A methionine sits right after a proline in a helical stretch of this target, offering a binder a flexible, oily side chain to wrap around. Nearby lie a phenylalanine, a short strand and a few charged residues. The target is a pyridoxamine 5'-phosphate oxidase N-terminal domain-containing protein, and the binder is an 89-residue minibinder. Every structure and effect here comes from prediction, with no binding measured.

Target sequence: MQEVLKFLTDNPTFYIATSSADGPRVRPFGFVMEDNGKLYFTTSNQKDVFKQLQADPRFEISTTSADGGKWIRIRGKVVFDTRKEIAEKAFAAAEFFTPMYQSPDNPILEFFYIAEGEATFYSFTDAPKTVKF

Starting binder: GRVEDGLITVKLPGNYSLIPGAEPWTAVNGVLYVPVAEMSDREAERHLEVFANFARFYAEKGERELSAAFREAHDLLREVAEERRAAAQ

The predicted pose of the binder on its target:
Amino acid sequence: MQEVLKFLTDNPTFYIATSSADGPRVRPFGFVMEDNGKLYFTTSNQKDVFKQLQADPRFEISTTSADGGKWIRIRGKVVFDTRKEIAEKAFAAAEFFTPMYQSPDNPILEFFYIAEGEATFYSFTDAPKTVKF
Amino acid sequence: GRVEDGLITVKLPGNYSLIPGAEPWTAVNGVLYVPVAEMSDREAERHLEVFANFARFYAEKGERELSAAFREAHDLLREVAEERRAAAQ
């Protein structure tokens, strides 16, 4: 799990794909944090990605290393987490939450973690390596 | 900064990047992108407050260039919102 967190933090523009009634959708994300062995992400409940993940919690994340020689694919199921402690930790971890949302209590702010996570690390030189979390 | 083809772009200092997981805007490698053509009037009005908040936040931290860039984004977005209101008359 630390390897997954490190890859995402080292390559902070990563893409989350979701299912929708109109086919697959994908968009960039940039925030990730660890709490109690889980990887957490954020969105607003006003966004299509939130509604898509509520309707179908399956997803995939991908990004590449800066040199293009390595990449990751992460799959699993999203679980939304409404605990105030998660929002408070996020506000302490990244300053942008304050001008964007003002308070951990903002009703549009949502956090979710990966359940049943499976990450595969790829490169041009080594066999793929899969970890579960 | 400028407005072309429904997109506001504003230069940011250094390689500042921020992707809050929110559409409609991102900052990537020192450029702020605000796709105003994809924003409803309500979203545009809300983001006037958001960009003002970012400008104030960075001013209070002594980040003058970031503060000025978010102020510029705010001002350009306000111009777009005013143009939309005028066109609706």
């Amino acid at each position: 799990m630390q390897e997954v967190l490190k890859f995402l933090t080292d390559n902070p523009t990563f893409y989350i794909a979701t299912s929708s009634a109109d086919g697959p959708r994908v968009r960039p994300f940039g925030f990730v944090m660890e709490d109690n062995g889980k990887l957490y992400f954020t969105t607003s409940n006003q966004k299509d990605v939130f509604k898509q993940l509520q309707a179908d919690p399956r997803f995939e994340i991908s990004t590449t290393s800066a040199d293009g020689g390595k990449w990751i694919r992460i799959r699993g199921k999203v679980v939304f987490d409404t605990r105030k402690e998660i929002a408070e930790k996020a506000f302490a971890a990244a300053e942008f939450f304050t001008p964007m949302y003002q308070s951990p209590d903002n009703p549009i702010l949502e956090f979710f973690y990966i359940a049943e996570g499976e990450a595969t690390f790829y490169s041009f030189t080594d066999a793929p390596k899969t970890v579960k979390f | 900064g400028r407005v072309e083809d429904g997109l506001i772009t504003v230069k940011l200092p250094g390689n500042y990047s921020l992707i809050p997981g929110a559409e409609p805007w991102t900052a990537v490698n020192g450029v702020l992108y605000v796709p105003v053509a994809e924003m409803s009037d309500r979203e545009a009005e809300r983001h006037l407050e958001v960009f003002a908040n970012f400008a104030r936040f960075y001013a209070e931290k002594g980040e003058r260039e970031l503060s000025a860039a978010f102020r510029e984004a705010h001002d350009l977005l306000r111009e777009v919102a005013e143009e939309r209101r005028a066109a609706a008359q």

That methionine is the target's Met100. The binder meets the site mainly with its first helix and a loop. Each mutant is compared with the template, the best design so far, and every swap is in the binder.

## Tyrosine in the helix

Y58M replaces a tyrosine that only grazes the target's Glu95. Predicted binding is reduced. The methionine makes no lasting contact with the target, so the tyrosine may offer more than its light touch suggests, perhaps through its hydroxyl or by supporting neighboring side chains.

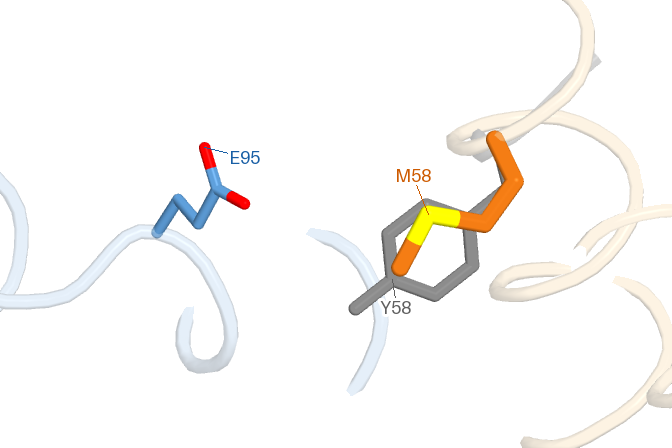
Y58M beside Glu95, with the old side chain in gray, the new one in orange and target residues in blue. The close-ups each come from a single predicted structure, whose polar contacts are dashed; a bond that most other predictions lack is treated as absent in the text.

## Two glutamates and a ring

E23Y+E43S+F57Y changes Glu23, which brushes the target's Lys47, Glu43, which forms a salt bridge with it, and Phe57, which rests on the target's Glu95, Thr98 and Pro99. The mutant underperforms in silico, and its placement is too uncertain to read contacts. Removing both acids near the lysine is a plausible cause, though the swaps cannot be separated.

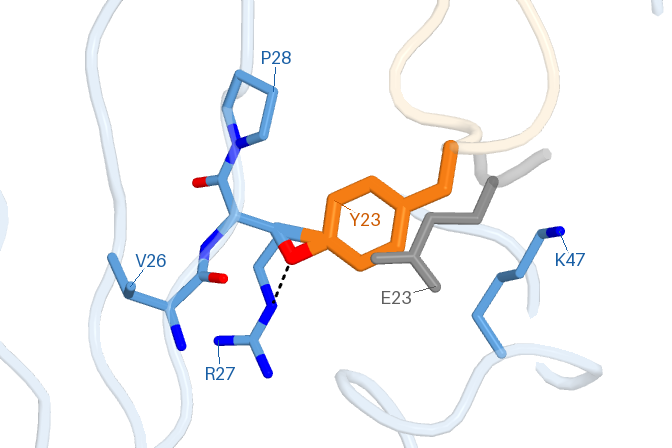
E23Y near the target's Val26, Arg27, Pro28 and Lys47.

## Smaller loop residues

I19S+P20A trims the loop, where Ile19 lies against the target's Thr13, Pro28, Phe29 and Gly30, and Pro20 against its Phe96. Predicted binding is essentially unchanged, and the template stays. Ser19 hydrogen-bonds to Thr13 while Ala20 still meets Phe96, so the new polar contact may offset the lost packing.

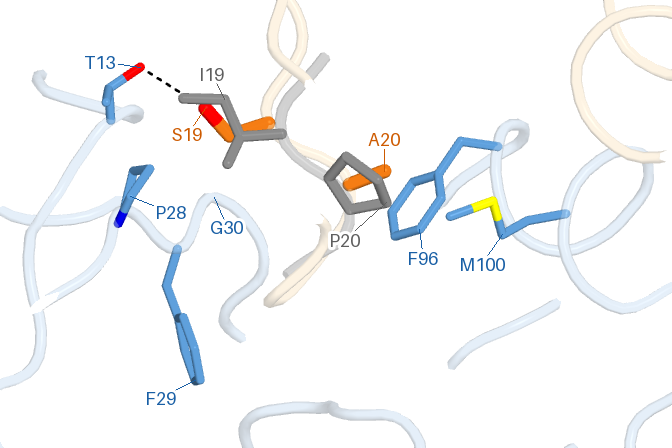
I19S+P20A with the target's Thr13, Pro28, Phe29, Gly30, Phe96 and Met100.

## Reversing a charge

E23R makes a positive residue of the glutamate at the edge of the target's Lys47. The calculation disfavors it and finds no reliable binding arrangement. This spot probably prefers an acid, and arginine would bring a like charge toward both Lys47 and the target's Arg27.

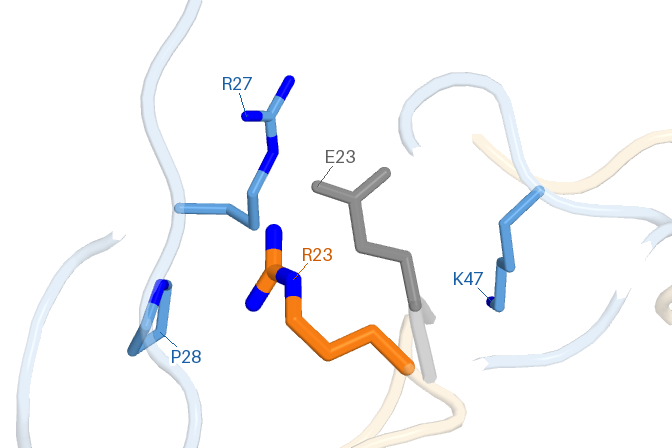
E23R near the target's Arg27, Pro28 and Lys47.

## Methionine and leucine

E23M+F57L replaces that same glutamate near Lys47, along with the ring covering the target's Glu95, Thr98 and Pro99. Predicted binding is reduced. Met23 reaches the target's Met100, but Leu57 holds only Glu95 and Pro99. The new oily contact apparently cannot repay the missing charge, the smaller side chain at 57, or both.

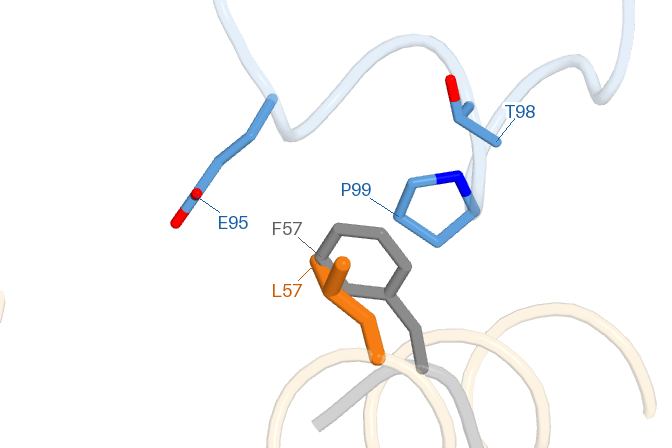
F57L against the target's Glu95, Thr98 and Pro99.

## Aliphatic side chains

In L18I+P20L+E43L, the outgoing Leu18 and Pro20 both touch the target's Phe96, and Glu43 pairs with its Lys47. This combination underperforms in silico. Both loop positions keep Phe96 and Leu20 adds Met100, but Leu43 hardly reaches the lysine. The broken salt bridge is the clearest suspect, although losing proline could also loosen the loop.

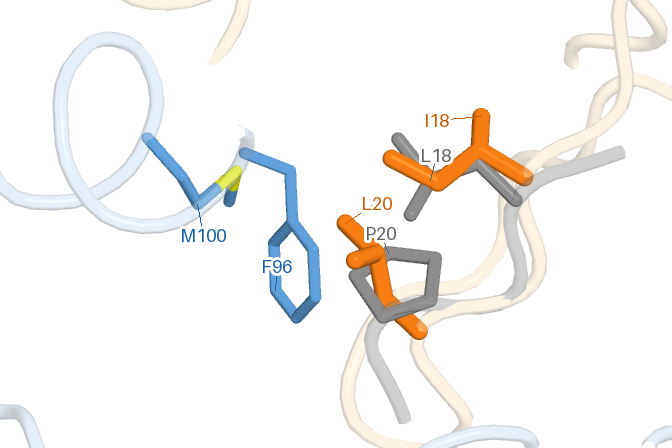
P20L and L18I beside the target's Phe96 and Met100.

## Reshaping the oily contacts

L18F+I19L+F54Y alters Leu18 on the target's Phe96, Ile19 on its Thr13 and Pro28 to Gly30, and Phe54 on its Pro99 and Met100. The mutant is disfavored by the calculation. No dependable model of the complex emerges, so contacts cannot explain the result; even these conservative swaps may disturb a close fit.

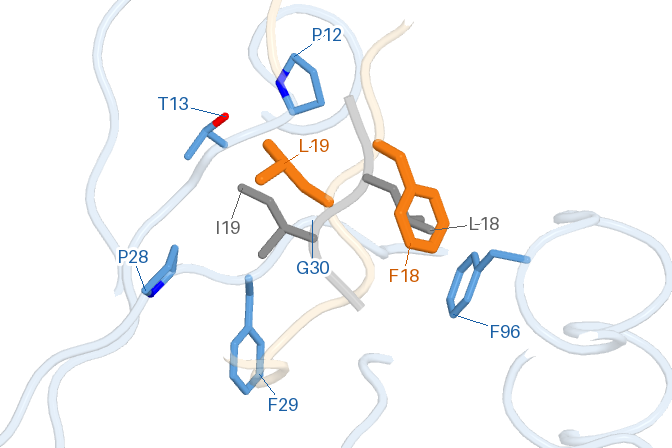
I19L and L18F with the target's Pro12, Thr13, Pro28, Phe29, Gly30 and Phe96.

## An arginine and a hydroxyl

E23R+F54Y combines the charge reversal near the target's Lys47 with a hydroxyl on the ring that touches its Pro99 and Met100. Predicted binding is sharply reduced, and the binder's position is uncertain. The drop exceeds that of E23R alone, which implicates Tyr54. Its hydroxyl may find no partner in this nonpolar patch.

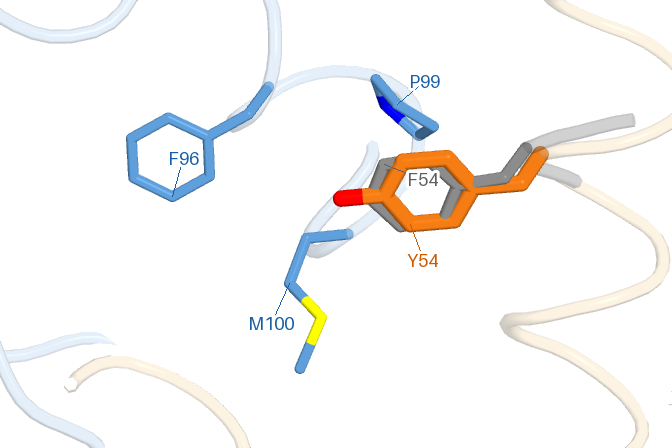
F54Y facing the target's Phe96, Pro99 and Met100.

## A strand and a helix position

V28K+H47S changes a binder valine and histidine, neither in steady contact with the target. The pair outperforms in silico and becomes the template.

Lys28 grazes the target's Thr13, while Ser47 stays out of contact. In the loop, Pro20 moves from Phe96 to Met100, and Ala22 settles against the target's Thr43 and Ser44. The benefit may come from reseating this loop, but neither swap can be credited alone.

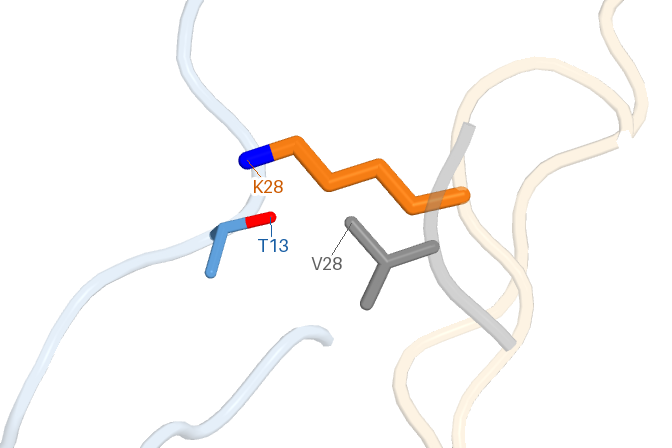
V28K next to the target's Thr13.

## Along the helix face

N53F+F54R+K61A replaces Asn53, which packs against the target's Pro99 and hydrogen-bonds to its backbone, Phe54, now touching Phe96 as well as Pro99 and Met100, and Lys61, which skims Glu95. The calculation strongly disfavors the mutant and cannot place it with confidence. Phenylalanine cannot supply the asparagine's hydrogen bond, and arginine would push a charge into an oily patch. Either could be costly.

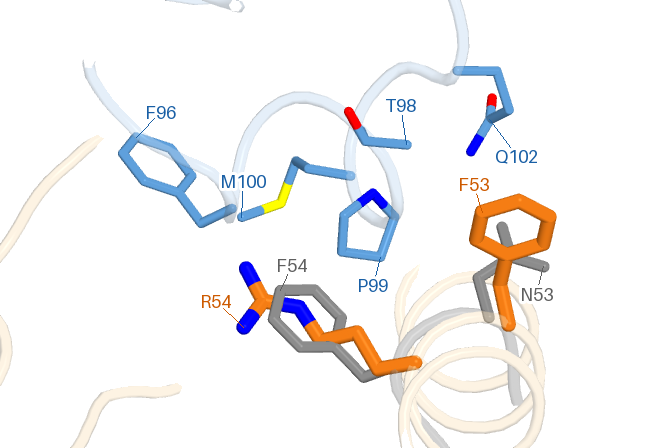
N53F and F54R, overlaid on the template's pose, with the target's Phe96, Thr98, Pro99, Met100 and Gln102.

## Leucines and a glutamine

I19L+V50Q+F54L starts with Ile19, which covers the target's Thr13 and Pro28 to Gly30 and makes a backbone hydrogen bond with Gly30. Val50 lightly touches Pro99 and Met100, while Phe54 packs against both and Phe96. The mutant underperforms by a wide margin in silico.

Gln50 meets Met100, but Leu19 retains only Thr13 and Leu54 loses Phe96. The binder's Arg46 also loses its hydrogen bond to the Met100 backbone, and Phe57 leaves Thr98. Loop and helix both appear to fit less snugly.

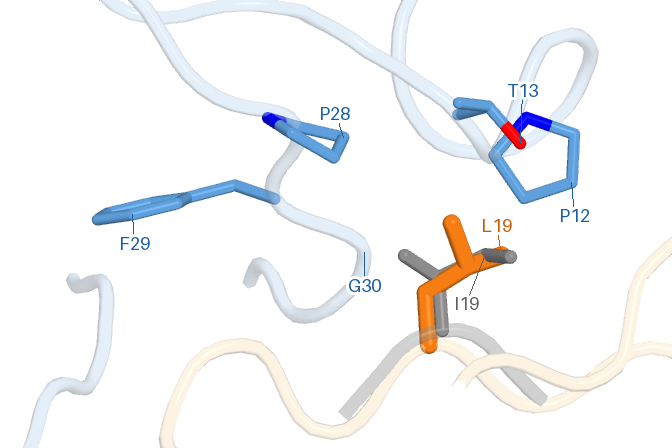
I19L with the target's Pro12, Thr13, Pro28, Phe29 and Gly30.

## Aspartates on the helix

V50D+N53D+F57Y targets the residues around the target's Pro99: Val50 at its edge, Asn53 bonded to its backbone and Phe57 lying over it, Glu95 and Thr98. Predicted binding is reduced.

New hydrogen bonds join Asp53 to Gln102, Tyr57 to Glu95 and the Ala22 backbone to Lys47. However, position 53 lets go of Pro99, Ile19 loses its bond to Gly30, and Asp50 presses a charge against Met100. Those costs probably outweigh the gains.

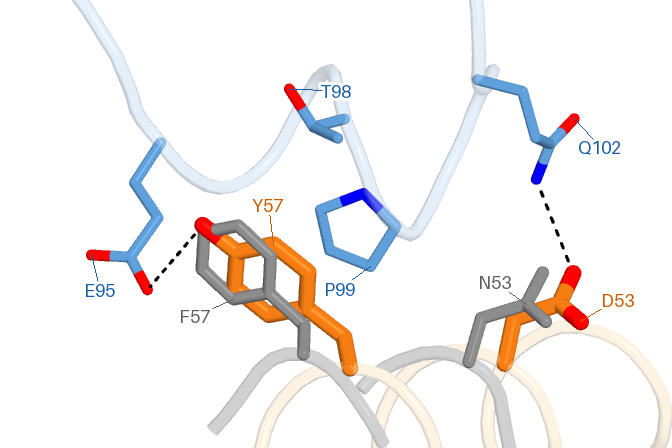
F57Y and N53D with the target's Glu95, Thr98, Pro99 and Gln102.

## A proline in a strand

P35F replaces a proline that has no regular contact with the target. Predicted binding is improved, and the swap is carried forward.

Phe35 stays off the interface too, yet the loop shifts. Ala22 forms a backbone hydrogen bond with the target's Pro28, and Glu23 a salt bridge with Lys47, while Val50 in the helix packs against Met100. Ile19 gives up Thr13, Pro20 leaves Met100 and Ala22 leaves Thr43. The effect is likely indirect, perhaps because a residue better suited to a strand adjusts the binder's fold.

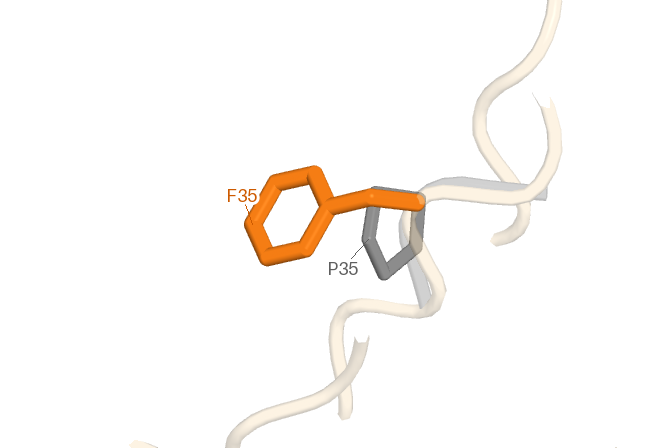
P35F, with no target residue close enough to draw.

## One more methyl

V31I slightly enlarges a strand residue that sits clear of the target. The calculation shows no real preference, so the template keeps its valine. Isoleucine makes no steady target contact either, and both side chains suit a strand.

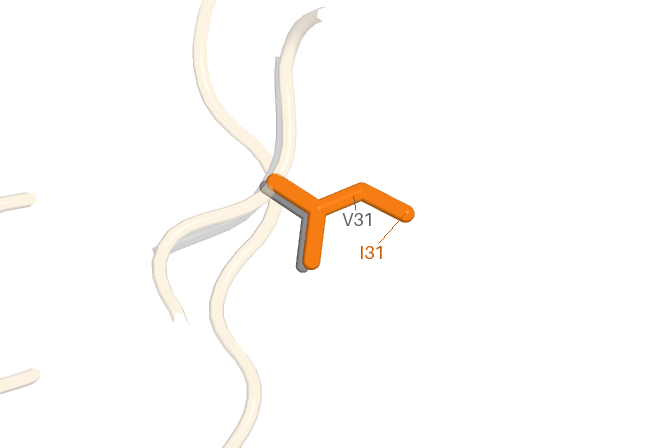
V31I, with no target residue near enough to show.

## Isoleucines and a glutamate

L18I+R46I+F54E changes Leu18 on the target's Phe96, Arg46 with its bond to the Met100 backbone, and Phe54 across Phe96, Pro99 and Met100. Predicted binding is greatly reduced, with no trustworthy arrangement to inspect. Isoleucine cannot replace the arginine's hydrogen bond, and glutamate, like the other replacements tried at 54, probably matches this patch less well than a plain aromatic ring.

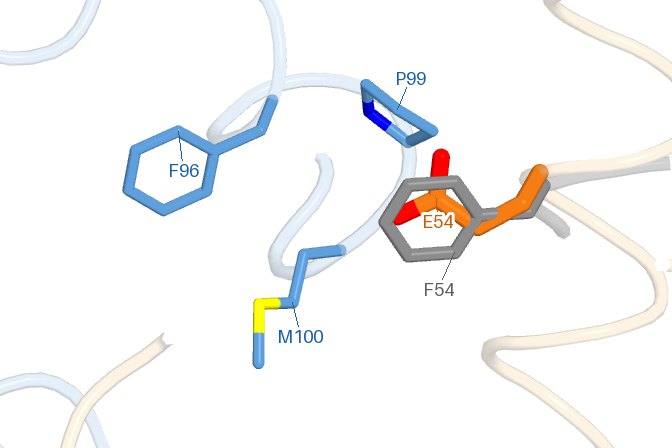
F54E facing the target's Phe96, Pro99 and Met100.

## Histidine and a shorter acid

T26H+V31I+E43D changes two strand residues without steady target contacts, plus the glutamate paired with the target's Lys47. The calculation favors this mutant, which becomes the template.

Asp43 preserves the salt bridge, His26 brushes the target's Pro28, and Ile31 remains out of contact. Pro20 regains Met100 and Ala22 packs against Lys47, though Val50 loses its packing on Met100. Since V31I alone changed little, the other swaps or the combination probably account for the gain.

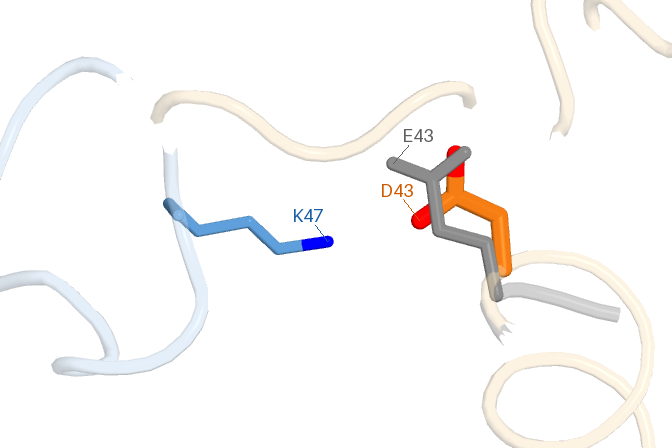
E43D beside the target's Lys47.

## What the target wants

The best design carries T26H+V28K+V31I+P35F+E43D+H47S. It far outperforms the start in silico, with a confidently modelled interface.

Final binder: GRVEDGLITVKLPGNYSLIPGAEPWHAKNGILYVFVAEMSDRDAERSLEVFANFARFYAEKGERELSAAFREAHDLLREVAEERRAAAQ

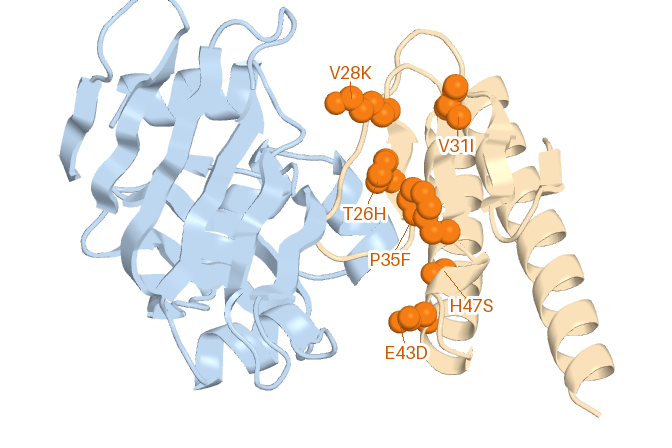
The final complex, with the target in pale blue, the binder in pale orange and side chains that differ from the start as orange spheres.

The predictions favor a nonpolar cover over the target's Phe96, Pro99 and Met100, built from the binder's Phe54 and Phe57 with Leu18, Pro20 and Trp25. Around it, Asn53 and Arg46 donate hydrogen bonds to the target's backbone. Charges work best matched: acids at 23 and 43 for Lys47, and Lys61 for Glu95, which also accepts a hydrogen bond from Tyr58.

In the loop, Ile19 and Ala22 make backbone bonds with the target's Gly30 and Pro28, and from the neighboring strand Lys28 bonds to Thr13. The loop tolerates serine and alanine together at 19 and 20, and its fit seems to respond to residues off the interface, such as Phe35.

The calculation disfavors removing the acids near Lys47, placing a positive charge at 23, and replacing Tyr58 with methionine. Every mutant that alters Phe54 or Phe57 also underperforms, always alongside other swaps, so the predictions favor leaving those rings in place.